# Side-chain swaps in a minibinder against a Resolvase HTH domain-containing protein

The binder covered a largely helical surface on which hydrophobic side chains lay among lysines and arginines. This surface belonged to the target, a Resolvase HTH domain-containing protein from Bacillales, and the 70-residue binder met it with two helices.

Target: MARGPKLNDRKKEKIRQLLAEGYAKNAVAKKVGVSWATVDKVSKEDADGLETLREQKKEQWIKESWKTIYLYMQHVQSEKVIKRTGARDSAILIGTLHDKMLKAKELELKQQELELKRKEIEEPQTSRVIIVDDVPEVETDE

Starting binder: MSEEELKEANRRVLIRLIKKLISKLDELIRLLERDAPPEELRKMHEKVKKQAREIVEEDEKIEEEEKRRQ

Co-folded model of the target and the binder:
Amino acid sequence: MARGPKLNDRKKEKIRQLLAEGYAKNAVAKKVGVSWATVDKVSKEDADGLETLREQKKEQWIKESWKTIYLYMQHVQSEKVIKRTGARDSAILIGTLHDKMLKAKELELKQQELELKRKEIEEPQTSRVIIVDDVPEVETDE
Amino acid sequence: MSEEELKEANRRVLIRLIKKLISKLDELIRLLERDAPPEELRKMHEKVKKQAREIVEEDEKIEEEEKRRQ
């Protein structure tokens, strides 16, 4: 039979979105209710587009996740919670929490920034040398 | 249970939950330092958010109980 059951476009897009969010293929298959082989096939239909979407989604979920974490932490570090946890030893504990949160956030954002810079250096430099003529750009004070 | 005993029990619960959150943040820092894959980082972000939410909910529950006892 030339036609079998078709994977509808809504499910295909859900598979692509979940793959772009960083879920493994077996996790995506479970979440959508399809076989691993179906997920693998969808991932290969537009691999370059999927990679671009993956980078965009990674940046987005990191920033959105830290926004959510920050909102909860404002409450946890509030004067009310500090008073309820007691004075001296609890203030040290809350200060430690604050420092750990800042360290984790700054480390993650810095690593993401360095990854983007690495890709920009390799991609633009290589593309210009290969695509444009063999006359290098003149660096002048302009 | 006296008011002072209840306050001390609530204090100890909140401190325990905050220590758990510090531990989860330490784990996230370790994952970042060894360049863990995005799936592991996402799971750890969810654990951090869940733990932080639990502290907020516990503090709110304590406040409601204090108002009822007045």
């Amino acid at each position: 039979m030339a036609r079998g059951p078709k994977l509808n476009d809504r499910k295909k897009e859900k598979i692509r979105q979940l793959l772009a969010e960083g879920y493994a293929k077996n996790a995506v298959a479970k979440k959508v209710g399809v076989s691993w082989a179906t997920v693998d096939k969808v991932s290969k239909e537009d691999a370059d587009g999927l990679e671009t979407l993956r980078e965009q989604k990674k940046e987005q979920w990191i920033k959105e996740s830290w926004k959510t974490i920050y909102l909860y932490m404002q409450h946890v570090q509030s004067e009310k919670v500090i008073k309820r946890t007691g004075a001296r030893d609890s203030a040290i504990l809350i200060g430690t929490l604050h420092d750990k949160m800042l360290k984790a956030k700054e480390l993650e954002l810095k690593q993401q920034e360095l990854e983007l810079k690495r890709k920009e250096i390799e991609e633009p430099q290589t593309s210009r040398v290969i695509i444009v003529d063999d006359v290098p750009e003149v660096e002048t004070d302009e | 249970m006296s008011e002072e005993e209840l306050k001390e029990a609530n204090r100890r619960v909140l401190i325990r939950l905050i220590k758990k959150l510090i531990s989860k943040l330490d784990e996230l820092i370790r994952l970042l330092e060894r360049d863990a894959p995005p799936e592991e980082l996402r799971k750890m972000h969810e654990k951090v958010k869940k733990q932080a939410r639990e502290i907020v909910e516990e503090d709110e529950k304590i406040e409601e109980e204090e108002k009822r006892r007045q």

All structures, and all judgments of whether binding rose, fell or held, were computed rather than measured. Each mutant was built on and compared with the reference, meaning the best design up to that point, initially the starting binder. Swaps always refer to binder residues.

## R53K

Arg53, on the binder's second helix, lay against target Tyr72. The verdict on R53K was a predicted gain, and the mutant became the reference. Lysine kept the contact with Tyr72, while binder Arg42 lost a hydrogen bond to the backbone of target Glu21. The guanidinium group appeared dispensable, but the contacts did not explain the improvement.

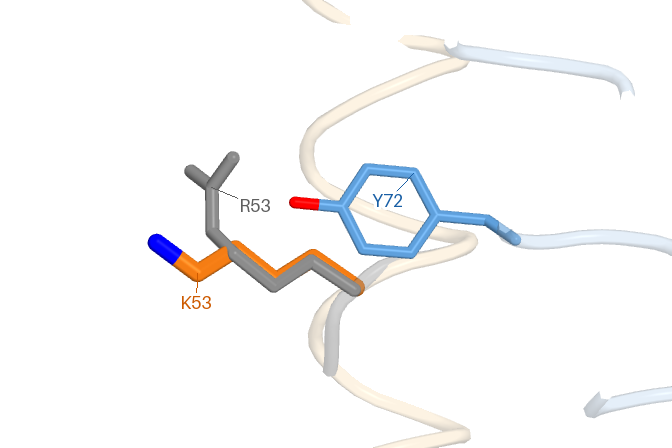
R53K beside target Tyr72, with the old side chain in gray, the new one in orange and target residues in blue. In every panel, a dashed line is a polar contact in that particular model; the text counts only contacts that most of the models share.

## I29N

Ile29, on the first helix, packed against target Lys103 and Ala104. Predicted affinity for I29N went down, and the swap was dropped. Asparagine still touched both residues and formed hydrogen bonds to the backbone of target Lys100 and Ala104. These probably did not repay the cost of taking a polar amide out of water and giving up hydrophobic packing.

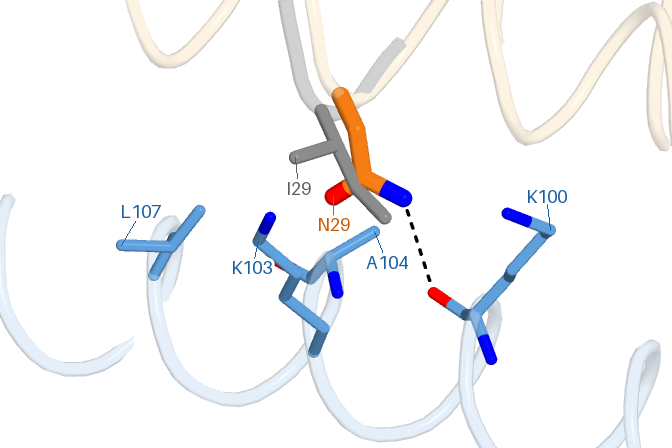
I29N with target Lys100, Lys103, Ala104 and Leu107.

## L25N + E66Q

Leu25, on the first helix, rested on target Lys100 and Met101, and Glu66, late in the second, formed a salt bridge with target Arg84. With both swaps in place, binding was expected to decrease sharply, so the reference stood. The mutant could not be placed on the target with confidence. Losing either a hydrophobic side chain or a charge pair could have been responsible, and the swaps were not tested separately.

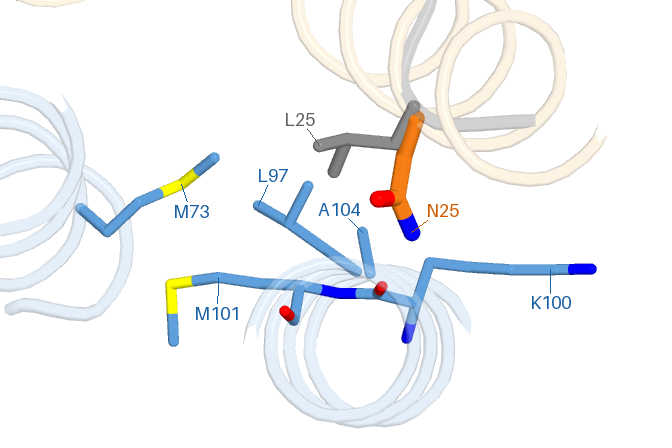
L25N, laid onto the earlier design's pose, with target Met73, Leu97, Lys100, Met101 and Ala104.

## L32S

Near the end of the first helix, Leu32 packed against target Ala104, Leu107 and Glu108, and its backbone hydrogen-bonded to target Gln111. When L32S was applied, binding was predicted to weaken greatly, and the swap was discarded. Serine only grazed target Ile62, Leu107 and Gln111, and binder Leu21 lost contact with target Met73 and Leu97. A small polar side chain probably could not fill the hydrophobic space that leucine had occupied.

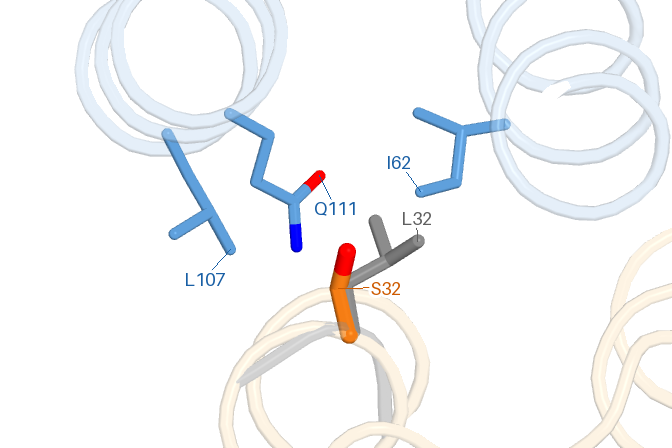
L32S with target Ile62, Leu107 and Gln111, the old binder laid onto the new pose.

## I29F

This mutant placed an aromatic ring where Ile29 met target Lys103 and Ala104. The computed verdict was a large loss, and isoleucine stayed. Phenylalanine contacted target Lys100 and Ala104 in a shifted pose, in which binder Leu21 left target Met73 and Leu97, and binder Leu25 left Lys100. Taken with I29N, this suggested that hydrophobicity alone was insufficient and that the side chain also had to fit.

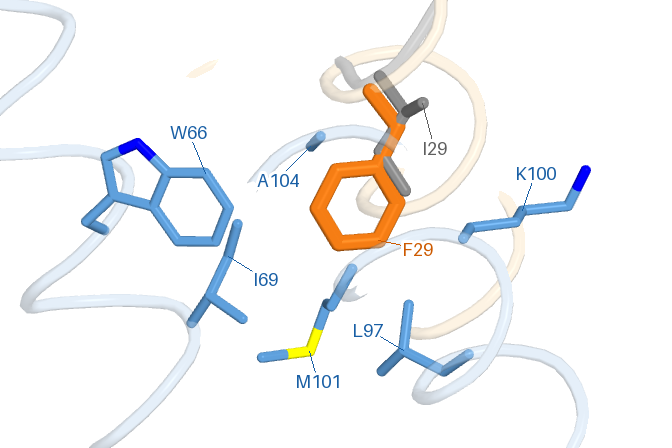
I29F with target Trp66, Ile69, Leu97, Lys100, Met101 and Ala104, the old binder laid onto the new pose.

## V48E

Val48, midway along the second helix, touched target Ile69. Modelled affinity for V48E fell, leaving the reference unchanged. Glutamate instead formed a hydrogen bond to target Ser65, the pose shifted, and binder His45 lost its packing on target Ser65 and Trp66 and its hydrogen bond to target Glu108. A carboxylate was probably a poor neighbor for the hydrophobic Ile69.

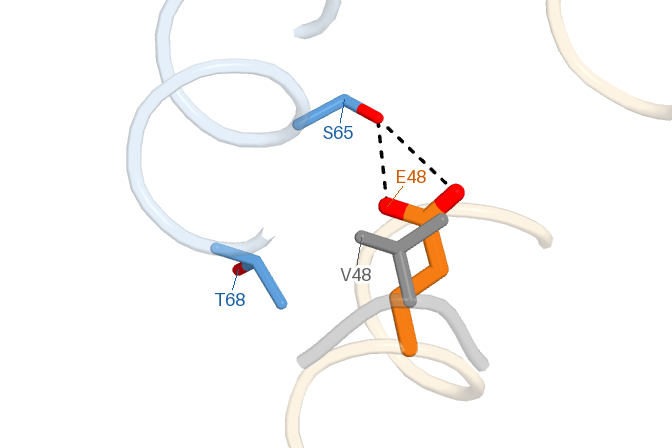
V48E with target Ser65 and Thr68, the old binder laid onto the new pose.

## A52G

Ala52, on the second helix, set its methyl group against target Tyr72. With A52G, binding was expected to increase, and this mutant, which retained Lys53, became the reference. Glycine made little contact with the ring. Elsewhere, binder Leu25 exchanged target Met101 for Ile69 and Leu97, and binder Leu32 reached target Ile62, although other packing was lost. Glycine usually destabilizes a helix, but removing the methyl group may have let the binder settle more favorably.

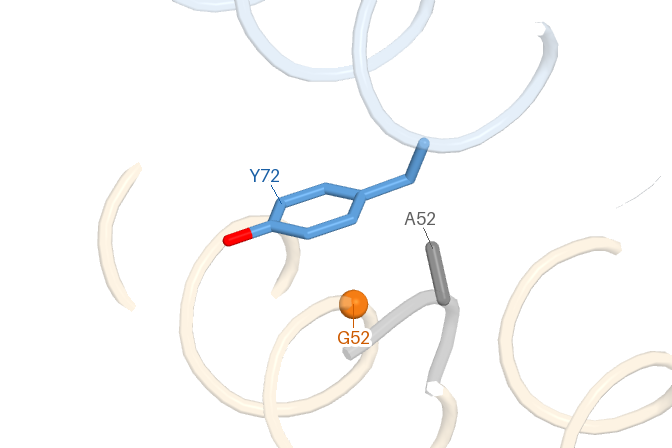
A52G beside target Tyr72.

## E33G

Glu33, at the end of the first helix, leaned on target Leu107. When E33G was applied, binding was predicted to weaken, and it was not kept. Glycine scarcely reached target Leu107 or Gln111, binder Ile22 lost target Lys100, and binder Leu32 lost target Ala104. The side chain may have supplied useful packing, or glycine may have loosened the end of the helix.

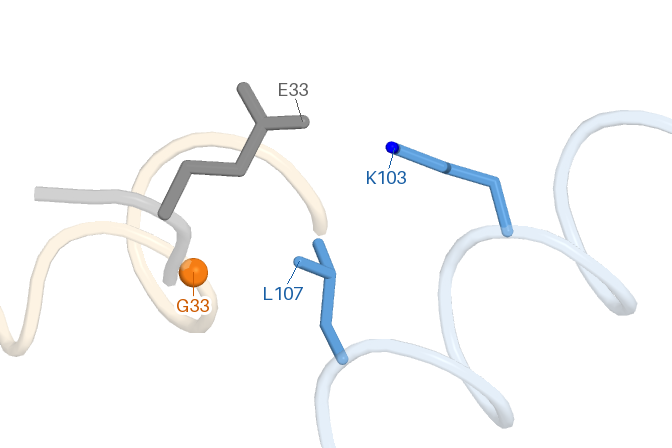
E33G with target Lys103 and Leu107.

## I62A

Binder Ile62, toward the end of the second helix, packed against target Arg84. The predicted verdict on I62A was neutral, and the reference was retained. Alanine hardly touched Arg84, and the backbone of binder Asp59 lost its hydrogen bond to that residue. Hydrophobic bulk at this edge of the interface apparently contributed little.

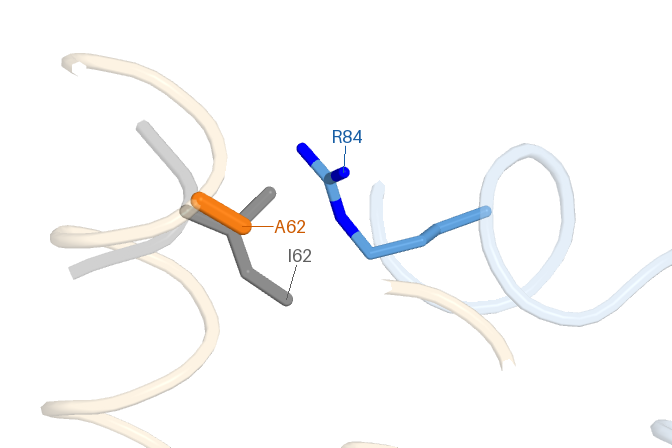
I62A beside target Arg84.

## D59K

Asp59, on the second helix, touched target His75, formed salt bridges with target Lys80 and Arg84, and hydrogen-bonded to Arg84 through its backbone. Predicted affinity for D59K dropped, so aspartate stayed. Lysine packed against target Lys80 and Val81 but formed no salt bridge, and binder Leu21 and Leu25 both lost target Leu97. Removing the negative charge from this basic patch was the likely cause, perhaps compounded by repulsion.

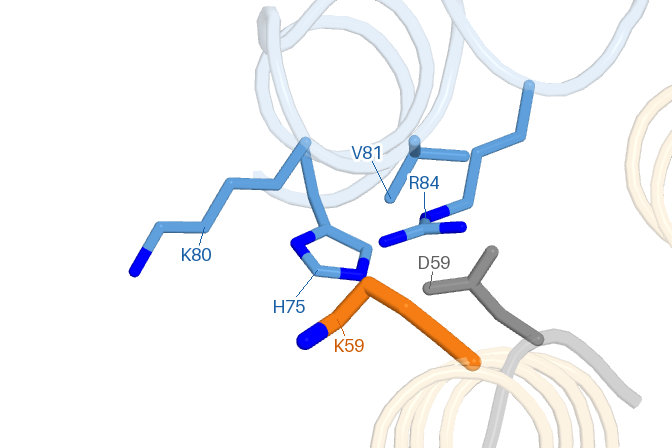
D59K with target His75, Lys80, Val81 and Arg84.

## E63D

One helical turn further on, Glu63 formed a salt bridge with target Lys80. With E63D, binding was expected to stay level with the reference, which was kept. Aspartate paired with both Lys80 and Arg84 of the target, and binder Asp59 gained a hydrogen bond to target His75. Either acid seemed to serve, and the added contacts brought no clear benefit.

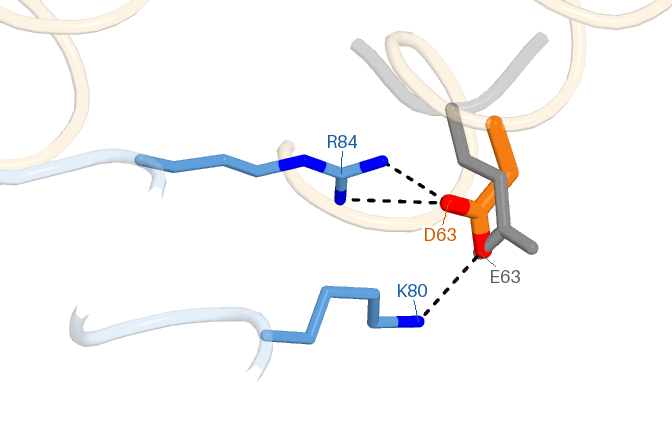
E63D with target Lys80 and Arg84.

## D59M

This swap put an uncharged side chain in place of Asp59, the partner of target Lys80 and Arg84. Binding was predicted to weaken when it was applied, and it was set aside. Methionine packed against target His75, Lys80, Val81 and Arg84, but the salt bridges disappeared and binder Ile62 lost Arg84. Since a neutral and a positive replacement both fared worse, the negative charge itself probably mattered.

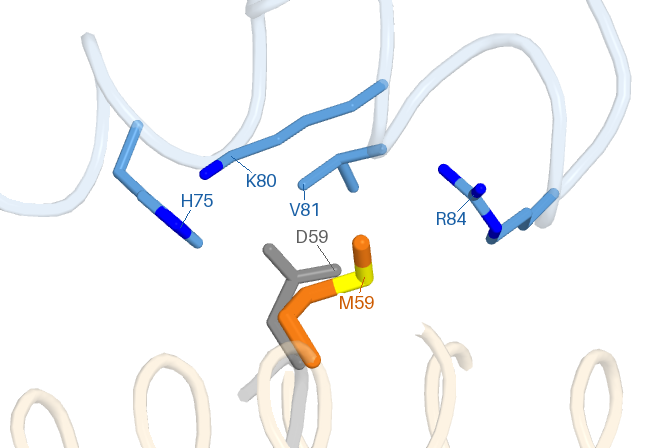
D59M with target His75, Lys80, Val81 and Arg84.

## I29V + E33Y

In the reference, Ile29 contacted target Lys100, Lys103, Ala104 and Leu107, and Glu33 also touched Leu107. The computed verdict on the pair was neutral, and neither swap was carried forward. Val29 instead met target Trp66, Ile69 and Met101, while Tyr33 lay against target Trp66, Ala104, Lys105 and Glu108. Binder Leu21 and Leu25 moved from target Leu97 to Tyr72. The first helix appeared to have traded one packing arrangement for a comparable one, though the part played by each swap was unresolved.

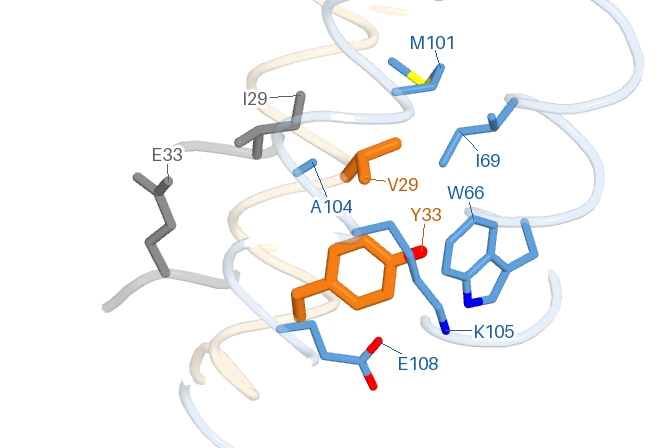
I29V + E33Y with target Trp66, Ile69, Met101, Ala104, Lys105 and Glu108, the old binder laid onto the new pose.

## E39M + K53E

Glu39, near the start of the second helix, touched target Gly22 and formed a salt bridge with target Arg54, while Lys53 only brushed target Tyr72. Predicted affinity went up, and the mutant became the reference, keeping Gly52 and replacing the earlier lysine at position 53.

Met39 packed along target Glu21, Gly22 and Tyr23 and hydrogen-bonded to Glu21 through its backbone, and binder Pro38 gained target Ala20. Glu53 remained at the margin of Tyr72. Closer packing around the target's loop may have outweighed the lost salt bridge, but neither swap was isolated, and the charge reversal at position 53 could also have contributed.

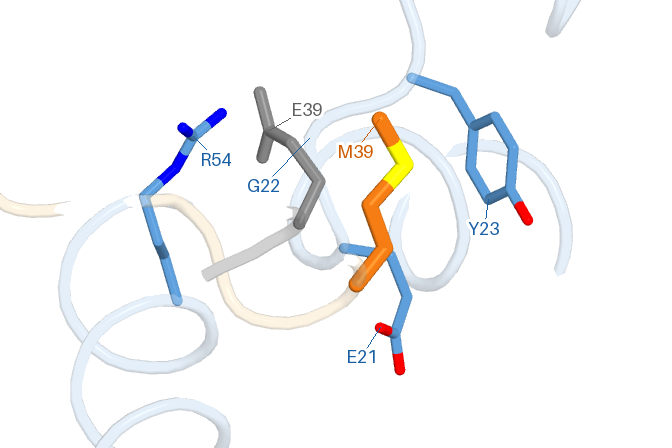
E39M with target Glu21, Gly22, Tyr23 and Arg54.

## V56S

Val56, on the second helix, packed against the rings of target Tyr72 and His75. With V56S, binding was expected to decrease steeply, and valine was retained. Serine had little contact with either ring, although the backbone of binder Glu53 gained a hydrogen bond to Tyr72. The branched hydrophobic side chain had probably provided close packing that a small hydroxyl-bearing one could not.

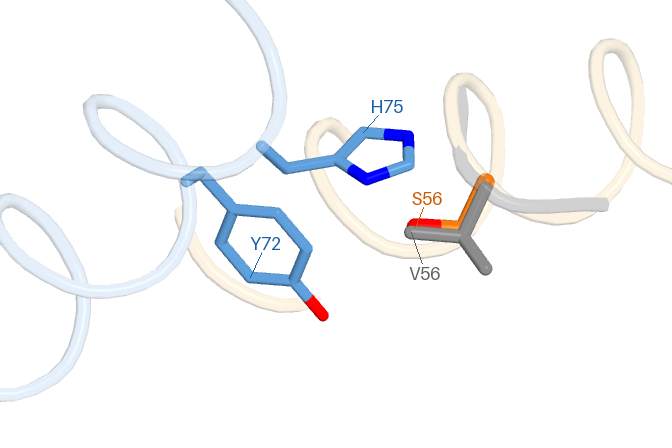
V56S with target Tyr72 and His75.

## L21R

Leu21, midway along the first helix, contacted target Leu97. When L21R was applied, binding was predicted to weaken greatly, and the reference stood. Arginine lay against target Tyr72 instead, while binder Val56 lost Tyr72 and His75, and binder Lys49 lost target Thr68. The long, charged side chain seemed both to abandon a hydrophobic contact and to disturb the packing of the second helix.

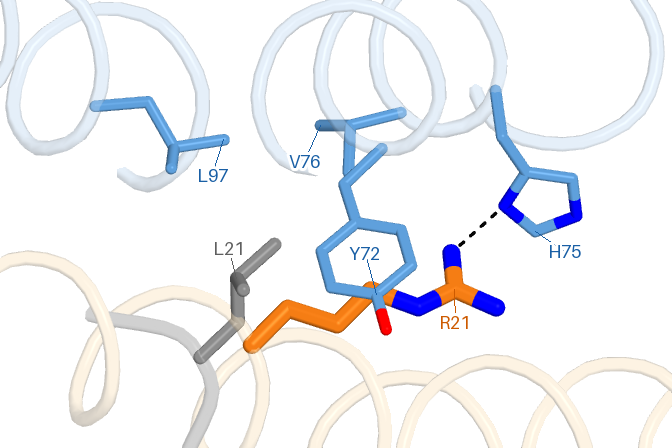
L21R with target Tyr72, His75, Val76 and Leu97.

## R11Y

Arg11, early in the first helix, packed against target Thr85, hydrogen-bonded to its backbone and formed a salt bridge with target Asp89. The verdict on R11Y was a large predicted loss, so arginine stayed. Tyrosine touched both residues and hydrogen-bonded to Asp89, but the salt bridge and the bond to Thr85 were gone, and binder Ile15 lost Asp89. A neutral hydroxyl probably could not replace a charged group able to bind the carboxylate and the backbone together.

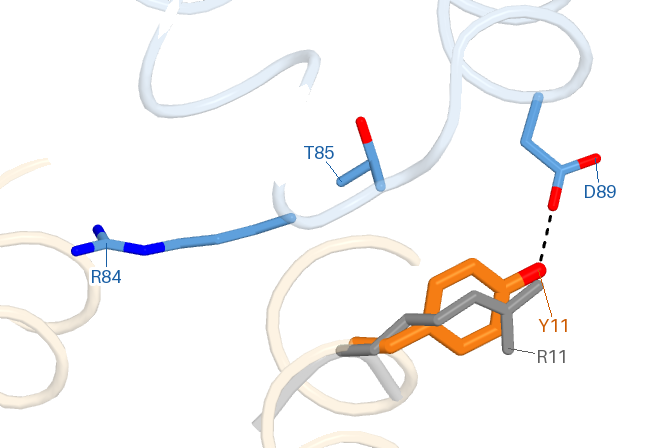
R11Y with target Arg84, Thr85 and Asp89.

## E53Y

Glu53, on the second helix, made only marginal contact with target Tyr72. Modelled affinity for E53Y went down, and the swap was not adopted. The new residue hydrogen-bonded to Tyr72 through its backbone, with no ring packing to show for its added bulk. The contacts offered no clear reason for the decline.

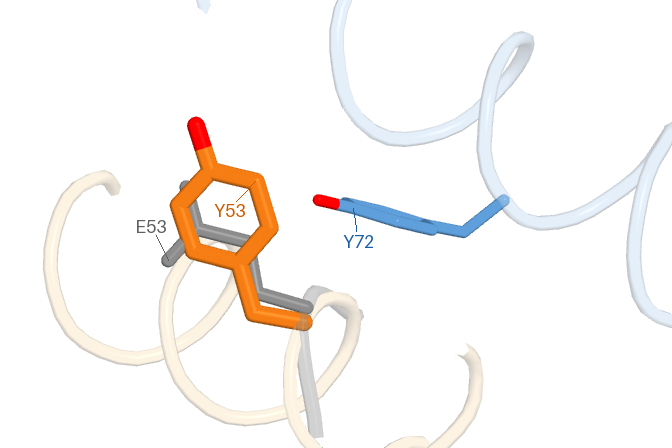
E53Y beside target Tyr72.

## The final design and what the predictions favored

The best design was the reference established by E39M + K53E. It differed from the start by E39M + A52G + R53E, had a confidently modelled interface and was predicted to bind far better.

Final binder: MSEEELKEANRRVLIRLIKKLISKLDELIRLLERDAPPMELRKMHEKVKKQGEEIVEEDEKIEEEEKRRQ

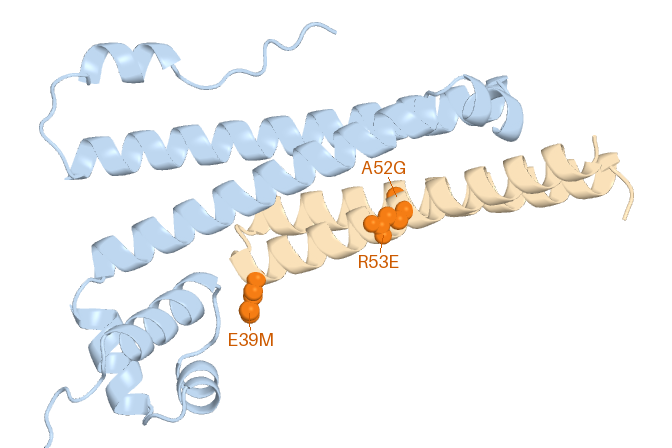
The final complex, with the target in pale blue, the binder in pale orange and the side chains that differ from the start as orange spheres.

The predictions favored aliphatic side chains along the binder's first helix: Leu21 against target Leu97, Ile29 against target Lys100, Lys103 and Ala104, and Leu32 against target Ile62, Ala104 and Leu107. Binder Ile15, Ile18 and Ile22 covered target Leu93 but were never varied, and Leu25 was changed only in a pair. On the second helix, the models favored Val56 against target Tyr72 and His75, valine over glutamate at position 48, and glycine over alanine at position 52. Met39 beside the target's loop and Glu53 were supported only in combination.

Complementary charges were favored toward one end of the interface, with binder Arg11 facing target Asp89 and binder Asp59 facing the basic patch of target Lys80 and Arg84. Nearby, binder position 63 accepted either acid and position 62 tolerated alanine.

The predictions argued against polar or charged replacements at the hydrophobic positions, phenylalanine at 29, glycine at 33, tyrosine at 53, and removal of the charge at 11 or 59. A new hydrogen bond did not make up for lost packing or a lost charge pair in any of the single swaps that made such a trade.